# Side-chain replacements in a nanobody against a bacterial nucleotidyltransferase

The target was a bacterial nucleotidyltransferase domain-containing protein, with this sequence: MPELQVEPKDLRIIQRILRTLVPGMEVWAFGSRVHGENLKPFSDLDLVVISPVPLPCLQMLDLKEAFTESDLPFKVDLLDWSTLGESFRKKIAQSYLVVQLS

The starting binder was a nanobody (VHH): QVQLQESGGGLVQAGGSLRLSCAASGSTSGIHGMGWYRQAPGKQRELVAAIPTLRITVYANSVKGRFTISRDNAANTVYLQMNSLKPEDTAVYYCNVKIVRSLVYLEDYWGQGTQVTVSS

Here is the predicted structure of the unmutated complex.
């Protein structure tokens, strides 16, 4: 089974931040920590919040700041699904894992 | 275990239409995403259309405007309406169902495939 390429302790940090700051929203992981291609020890973690409309700017800023201030050993690139182009959405949809359900 | 039953493929003239369906049965609780992929001879399998969660749809650029994906959640069935078919749409079409049993773990289920052949 495919697994998110993060340590269990780091996954707990990620899920706590998401549960606190975007409760009830679906969030996916994608990119190298999901498909494994070109994965490096400090590769960024790519997350996307599956929102039907743009998230409030302050909510996104708070979420980004929480990841920056966390003890994670890598950066988190946080995206809003509603702002992405169709080609990028297709790429994400081909290979992702669900890290929070709505 | 989940079983997928695909139907609706066949031979059709260019410009014609086909409707594919795929019904999921078995341990179907937790169905999250449903979709269609295709593979032409000598090519990699590519995403055609998906409903990866109930609120969003995704289409390949080559089929946008011609194909429409839909699902009947009560029947655990996904459909692909294919209009204005072209010879380059010729491929084996595979149903895909994604089930989230627990977070960060997706189970992928695939149909056996149904041939779509579009003659010029």
């Amino acid at each position: 089974m495919p697994e998110l390429q993060v340590e269990p302790k780091d996954l707990r940090i990620i899920q706590r931040i998401l549960r606190t700051l975007v409760p009830g929203m679906e969030v996916w992981a994608f990119g190298s920590r999901v498909h494994g291609e070109n994965l490096k020890p400090f590769s960024d973690l790519d997350l996307v919040v599956i929102s039907p409309v743009p998230l409030p700017c302050l909510q996104m800023l708070d979420l980004k700041e929480a990841f920056t201030e966390s003890d994670l050993p890598f950066k988190v690139d946080l995206l809003d699904w509603s702002t992405l182009g169709e080609s990028f959405r297709k790429k994400i949809a081909q290979s992702y894992l669900v890290v929070q359900l709505s | 275990q989940v079983q997928l039953q695909e139907s609706g493929g066949g031979l059709v003239q260019a410009g014609g239409s086909l409707r594919l369906s795929c019904a999921a049965s078995g341990s179907t609780s937790g169905i999250h995403g449903m979709g269609w992929y295709r593979q032409a001879p000598g090519k990699q399998r590519e995403l055609v259309a998906a409903i990866p969660t109930l609120r969003i749809t995704v289409y390949a650029n080559s089929v946008k405007g011609r194909f429409t994906i839909s699902r009947d959640n009560a029947a655990n069935t996904v459909y692909l309406q294919m209009n204005s078919l072209k010879p380059e749409d010729t491929a084996v079409y595979y149903c895909n169902v994604k089930i989230v049993r627990s977070l960060v773990y997706l189970e992928d289920y695939w149909g056996q495939g149904t041939q779509v052949t579009v003659s010029s």

Residues are numbered sequentially along each chain, without an antibody numbering scheme. All the structures and binding outcomes here came from computer prediction, not measurement.

The site combined strand residues of the target, including W28 and L97 to Q100, with nearby helices and loops. In the starting model, the binder's CDR1 and CDR2 met target E26, W28, I50, W81 and Y96. CDR3 lay along target V98 to L101 and reached L4 and L11. From the binder's framework, L47 rested on target K90 and Q94, and K64 formed a salt bridge with target E86.

A script chose the replacements. Each mutant was built on, and compared with, the best design up to that point, called the incumbent.

## CDR1 and CDR2 around target E26 and W28

The first mutant combined H32K in CDR1 with T53R in CDR2, and it ranked far worse than the start. Binder H32 and T53 had both hydrogen-bonded to target E26, and the mutant could not be placed on the target with confidence. Positive charges beside a glutamate look attractive on paper, but lysine and arginine are long and flexible, and may not have fitted where more compact side chains had been. Either replacement could have been responsible.

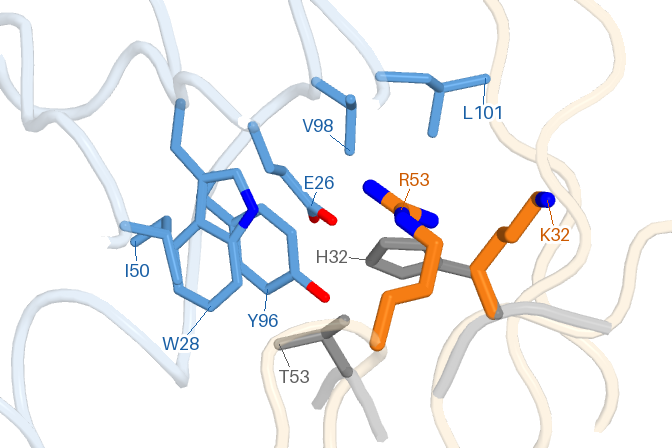
H32K and T53R laid onto the earlier pose near target E26, W28 and Y96, with old side chains in gray, new ones in orange and target residues in blue. Throughout, dashed lines are the polar contacts of just the one model drawn; the text goes by what most predictions agree on, which may be fewer bonds.

I56V with Y105R was predicted to be tolerated, ranking about level with the incumbent. In CDR2, I56 had packed against target W28, I50 and W81, whereas valine, a carbon shorter, reached only W81. Binder V58 also lost its contact with target K90. In CDR3, Y105 had only grazed target E3, and the arginine settled against M1. The changes may have offset each other, or neither may have mattered much. The starting design stayed.

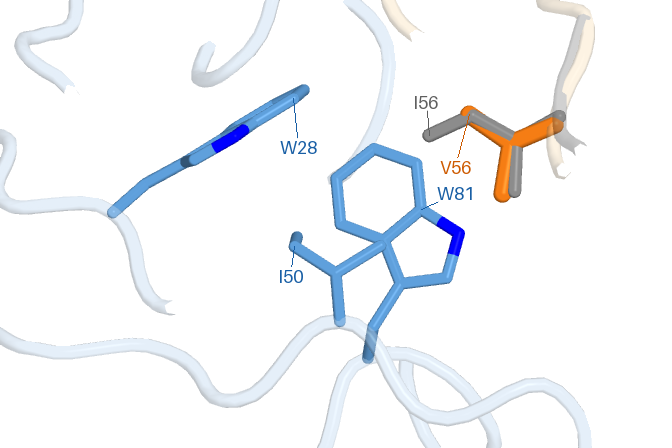
I56V beside target W28, I50 and W81.

R55G, on its own, gave a better predicted binder. This CDR2 arginine had merely brushed target S102, and the glycine made no lasting contact. The gains appeared nearby, where binder T53 now packed on target W28 and binder V58 on target R89. Glycine allows backbone angles that other residues find costly, so it plausibly let the loop seat more closely. This mutant became the incumbent.

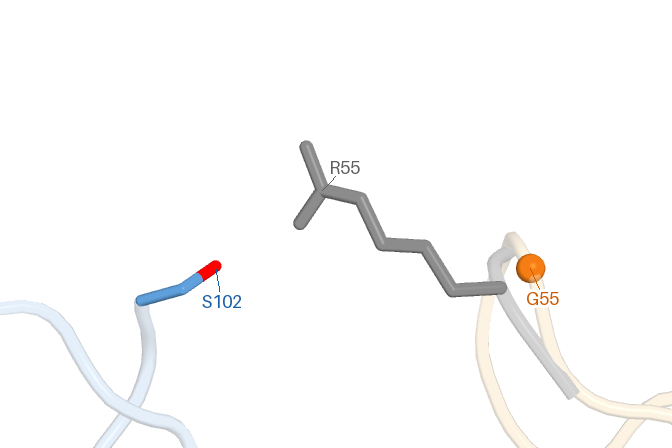
R55G near target S102.

## The CDR1 histidine and the CDR3 flank

Computed binding went down sharply with H32Y and L106V. In the incumbent, H32 hydrogen-bonded to target E26 and leaned on V98, while L106 in CDR3 covered target Y96. No reliable pose emerged for the mutant. Tyrosine would put its polar group farther out than histidine does, and valine might fall short of the Y96 ring, but the pairing left the cause open.

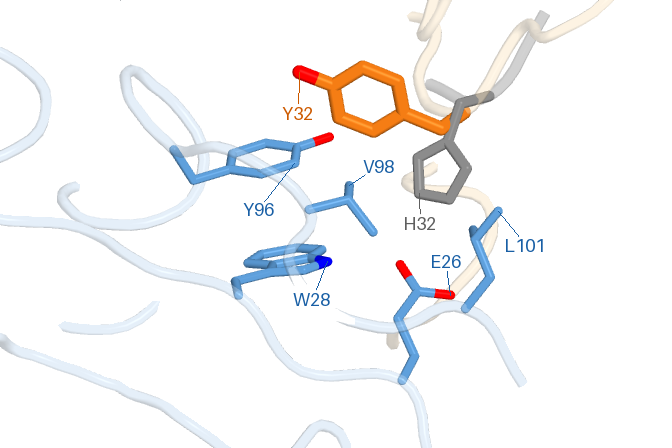
H32Y laid onto the earlier pose among target E26, W28, Y96 and V98.

Y105K plus D108P ranked worse. Both original CDR3 residues had made only glancing contact with target M1, and neither new one touched the target consistently. Farther away, binder V100 lost its packing on target V98, and binder V58 lost target R89. Proline restricts the backbone and removes an amide hydrogen, so D108P may have disturbed the loop, although the lysine could also have contributed.

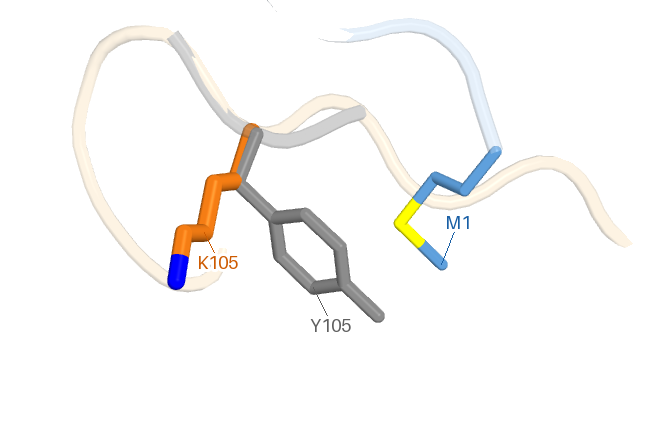
Y105K near target M1.

H32N alone was predicted to be very damaging. The histidine's hydrogen bond to target E26 and its contact with V98 gave way to a model with no trustworthy placement. Asparagine can donate hydrogen bonds too, but it is smaller and has no ring. In this incumbent, polarity alone was apparently not enough at position 32.

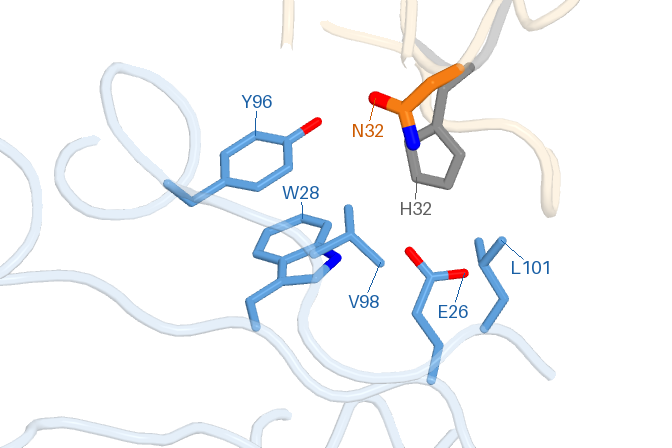
H32N laid onto the earlier pose near target E26, W28, Y96 and V98.

## CDR2 and CDR3 along the target's strands and helices

The CDR2 pair T53Y and Y59T made a poorer predicted binder. T53 had hydrogen-bonded to target E26 and packed on E26 and W28. The tyrosine lay against E26 and I50 and hydrogen-bonded to S102 instead. Position 59 traded a faint contact with target K90 for an equally faint one with E86. Meanwhile, binder H32 gained packing on target E26 and W28 and a hydrogen bond to Y96. With gains alongside the losses, the contacts did not clearly explain the decline.

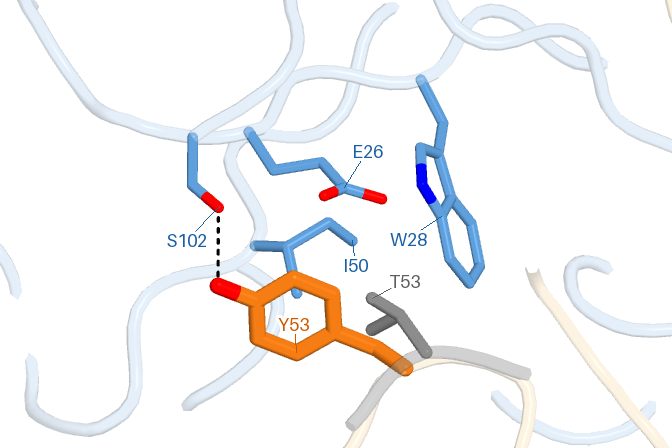
T53Y among target E26, W28, I50 and S102.

Y59E with L103I ranked much worse. In CDR3, L103 had stretched across target V98, V99, Q100 and L101, but isoleucine kept only V99 and L101. It branches closer to the backbone than leucine, which may have suited this surface less well. Position 59 still just skimmed target K90, while binder K64 lost packing against target E86. A new negative charge near that pair could have unsettled it, so both replacements remained suspects.

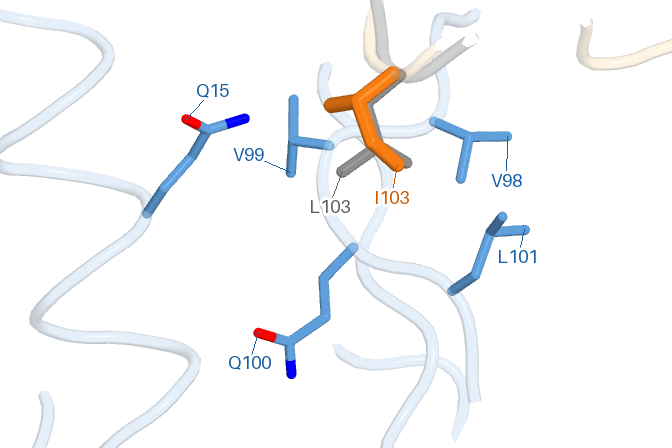
L103I beside target V98, V99, Q100 and L101.

Together, V58M and K98M were predicted to destabilize the complex severely. Binder V58 had sat against target W81, R89 and A93, and binder K98 in CDR3 had packed on target Y96. The mutant's position on the target was uncertain. Methionine might have crowded the space that valine filled, while at position 98 it kept a long chain but removed the charge. These effects could not be separated.

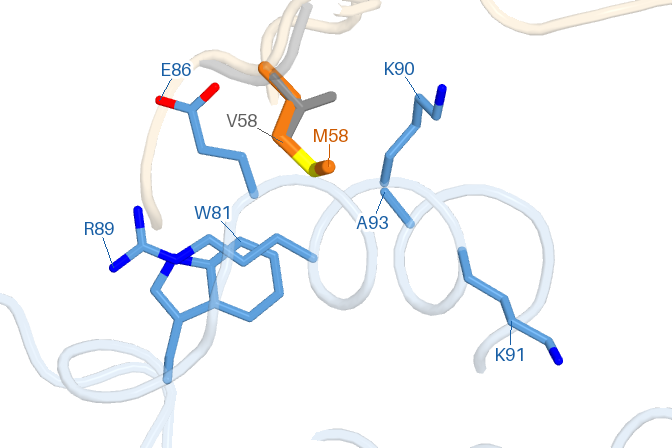
V58M laid onto the earlier pose near target W81, R89, K90 and A93.

With T53E and L106I, computed binding again fell steeply. No dependable pose was found, so there was nothing to compare with T53's contacts on target E26 and W28 or L106's on target Y96. The glutamate would have brought a negative charge next to E26, making repulsion a reasonable guess, though the altered branching at position 106 may also have counted.

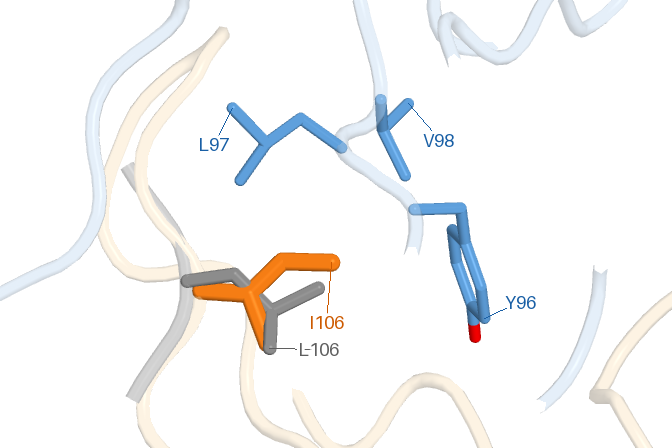
L106I near target Y96, L97 and V98.

T53E paired with D108S also ranked far below the incumbent, again without a credible pose. D108 had hardly engaged target M1, so there was little direct contact to lose there. The same result with two different partners pointed toward T53E, which swapped a hydrogen-bond donor to target E26 for a like charge. It was never tested alone, however.

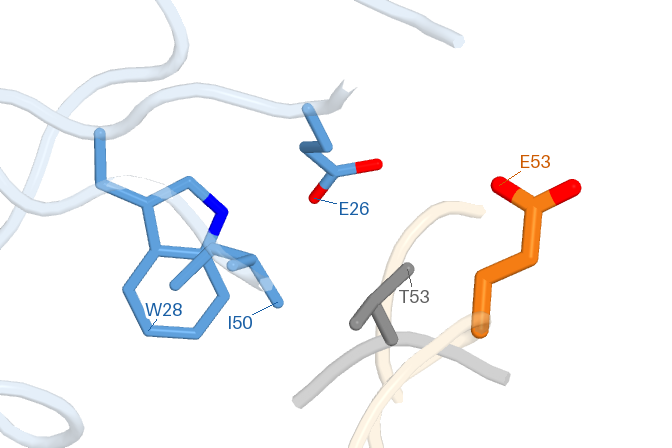
T53E near target E26, W28 and I50.

L103Q by itself produced a far poorer predicted binder. The leucine had covered target V98 to L101, and with glutamine the binder had no well-defined placement. That stretch is mostly hydrophobic, and burying an amide without hydrogen-bond partners is costly. Taken with the mutant carrying L103I, this suggested that both the nonpolar character and the shape of leucine mattered.

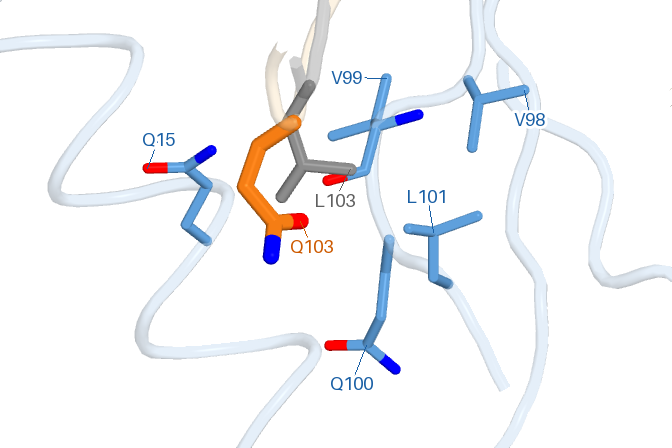
L103Q near target V98, V99, Q100 and L101.

## Positions 32 and 52 beside target Y96

P52G was predicted to be highly damaging. This CDR2 proline had packed on target W28, A93 and Y96, with a backbone hydrogen bond to Y96, and glycine held none of these. Binder T53 also lost its hold on target E26 and W28. Binder H32 gained contacts with both and a hydrogen bond to target Y96, but that did not compensate. Removing the ring probably left a gap against the aromatic residues and loosened the loop.

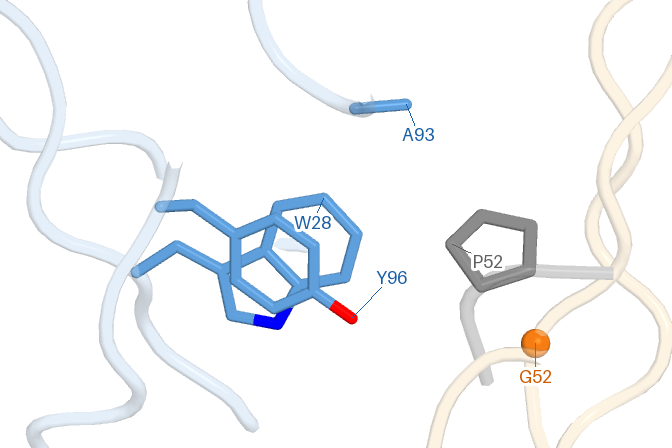
P52G near target W28, A93 and Y96.

H32L with L106S ranked far worse too, and yielded no convincing pose. Leucine could not supply the hydrogen bond that H32 had made to target E26, and serine offered little of the nonpolar surface that L106 had laid on target Y96. Either mismatch could account for the result.

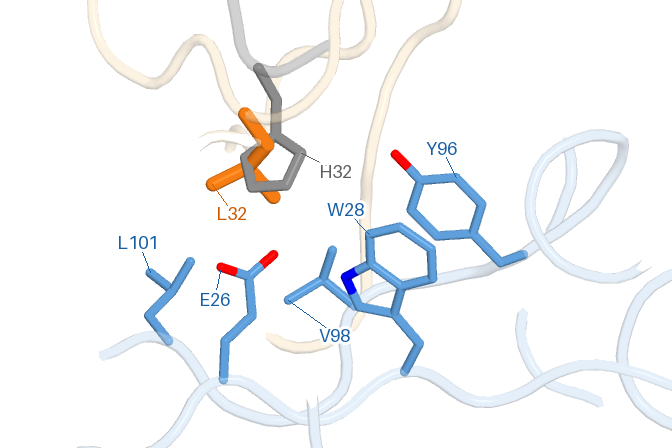
H32L laid near target E26, W28, Y96 and V98.

H32N combined with P52W was predicted to stabilize the complex. N32 kept the hydrogen bond to target E26 and added one to Y96, giving up histidine's packing on V98. W52 packed on target W28 and A93 and hydrogen-bonded to Y96. CDR2's other contacts shifted: T53 let go of target E26 and W28, L54 came to rest on target E26 and I50, and the backbone of Y59 hydrogen-bonded to target E86.

Since H32N alone had ranked far worse on the same incumbent, adding P52W was what reversed its outcome. The large indole may have supplied packing that the small asparagine could not. P52W was not tested alone, so whether it needed N32 remained unknown. The double mutant became the incumbent.

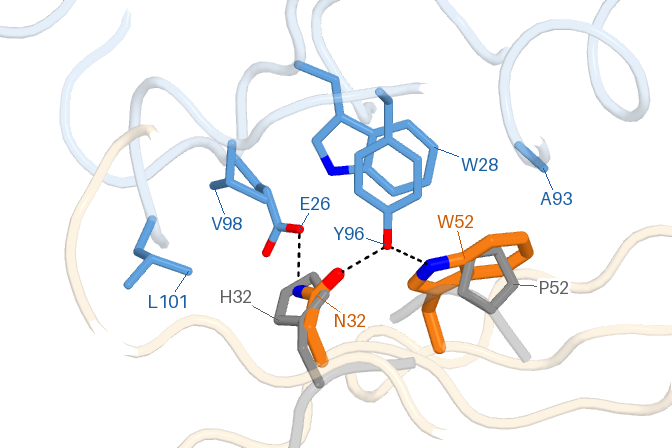
H32N and P52W among target E26, W28, A93 and Y96.

## The tips of CDR3 and CDR2

V100A and V104G drove computed binding far down. Binder V100 had packed on target V98. Binder V104 had packed on target L4, L11 and V99, and its backbone had hydrogen-bonded to that of target V98. The mutant could not be positioned reliably. Both replacements removed hydrophobic surface, and glycine may also have made the backbone pairing harder to hold, since valine favors extended conformations.

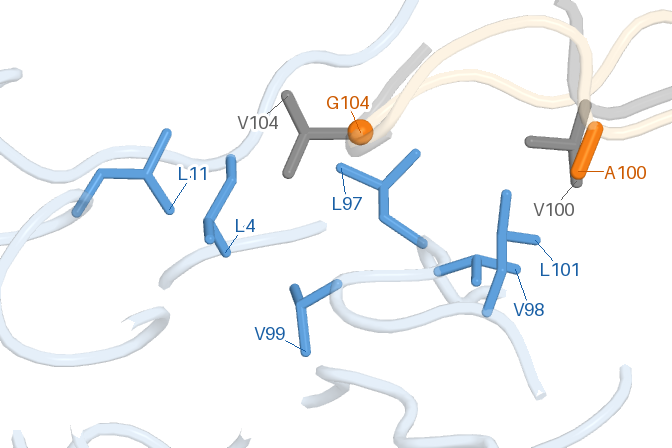
V100A and V104G near target L4, L11, V98 and V99.

L54V with Y105V was predicted to be advantageous. L54 had packed on target E26 and I50, and the valine retained only E26. Y105 had by now come to pack on target M1, which the valine scarcely reached. The contacts shrank and so did not explain the gain. Smaller side chains may have eased the loops' fit, but neither replacement could be credited separately. Both were kept.

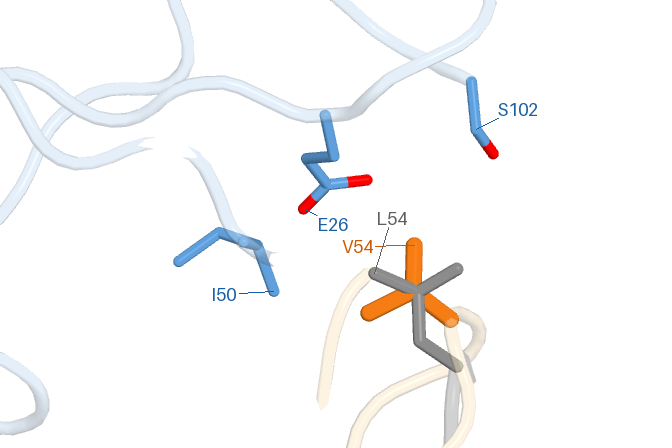
L54V near target E26, I50 and S102.

## The resulting complex

The best design overall carried H32N, P52W, L54V, R55G and Y105V: QVQLQESGGGLVQAGGSLRLSCAASGSTSGINGMGWYRQAPGKQRELVAAIWTVGITVYANSVKGRFTISRDNAANTVYLQMNSLKPEDTAVYYCNVKIVRSLVVLEDYWGQGTQVTVSS

It ranked far better than the start, and its interface was predicted with confidence.

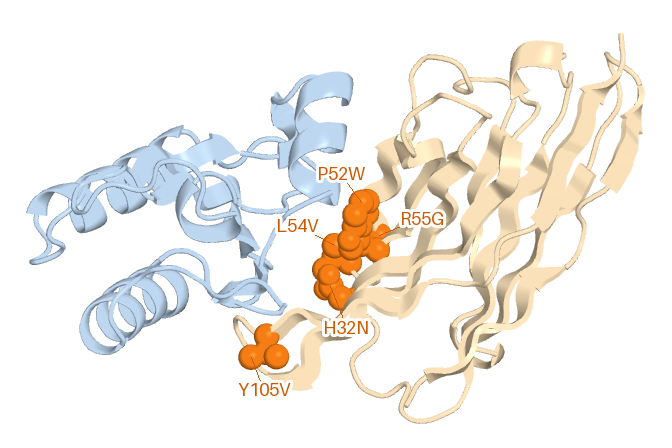
The whole final complex, with the target in pale blue, the binder in pale orange and side chains that differ from the start as orange spheres.

## What the target wanted from a binder

The predictions favored a hydrophobic CDR3 along the target's V98 to L101 stretch. Leucine at binder position 103 had the clearest support. Valines at 100 and 104 and leucine at 106, against target Y96, were also worth keeping, although they were only changed in paired replacements.

Around target E26, W28 and Y96, the models preferred a ring at binder position 52 and a compact hydrogen-bond donor at 32. Tryptophan with asparagine did best, but asparagine fared badly beside the original proline. Glycine suited position 55, and valines at 54 and 105 were favored as a pair. Binder I56 and V58 supplied nonpolar packing on target W81, and K64 kept its salt bridge with target E86.

The predictions argued against glycine at 52, glutamine at 103, and trimming 100 and 104 together. With less certainty, they also disfavored long, charged or bulky side chains at 32 and 53, especially a glutamate at 53 facing target E26.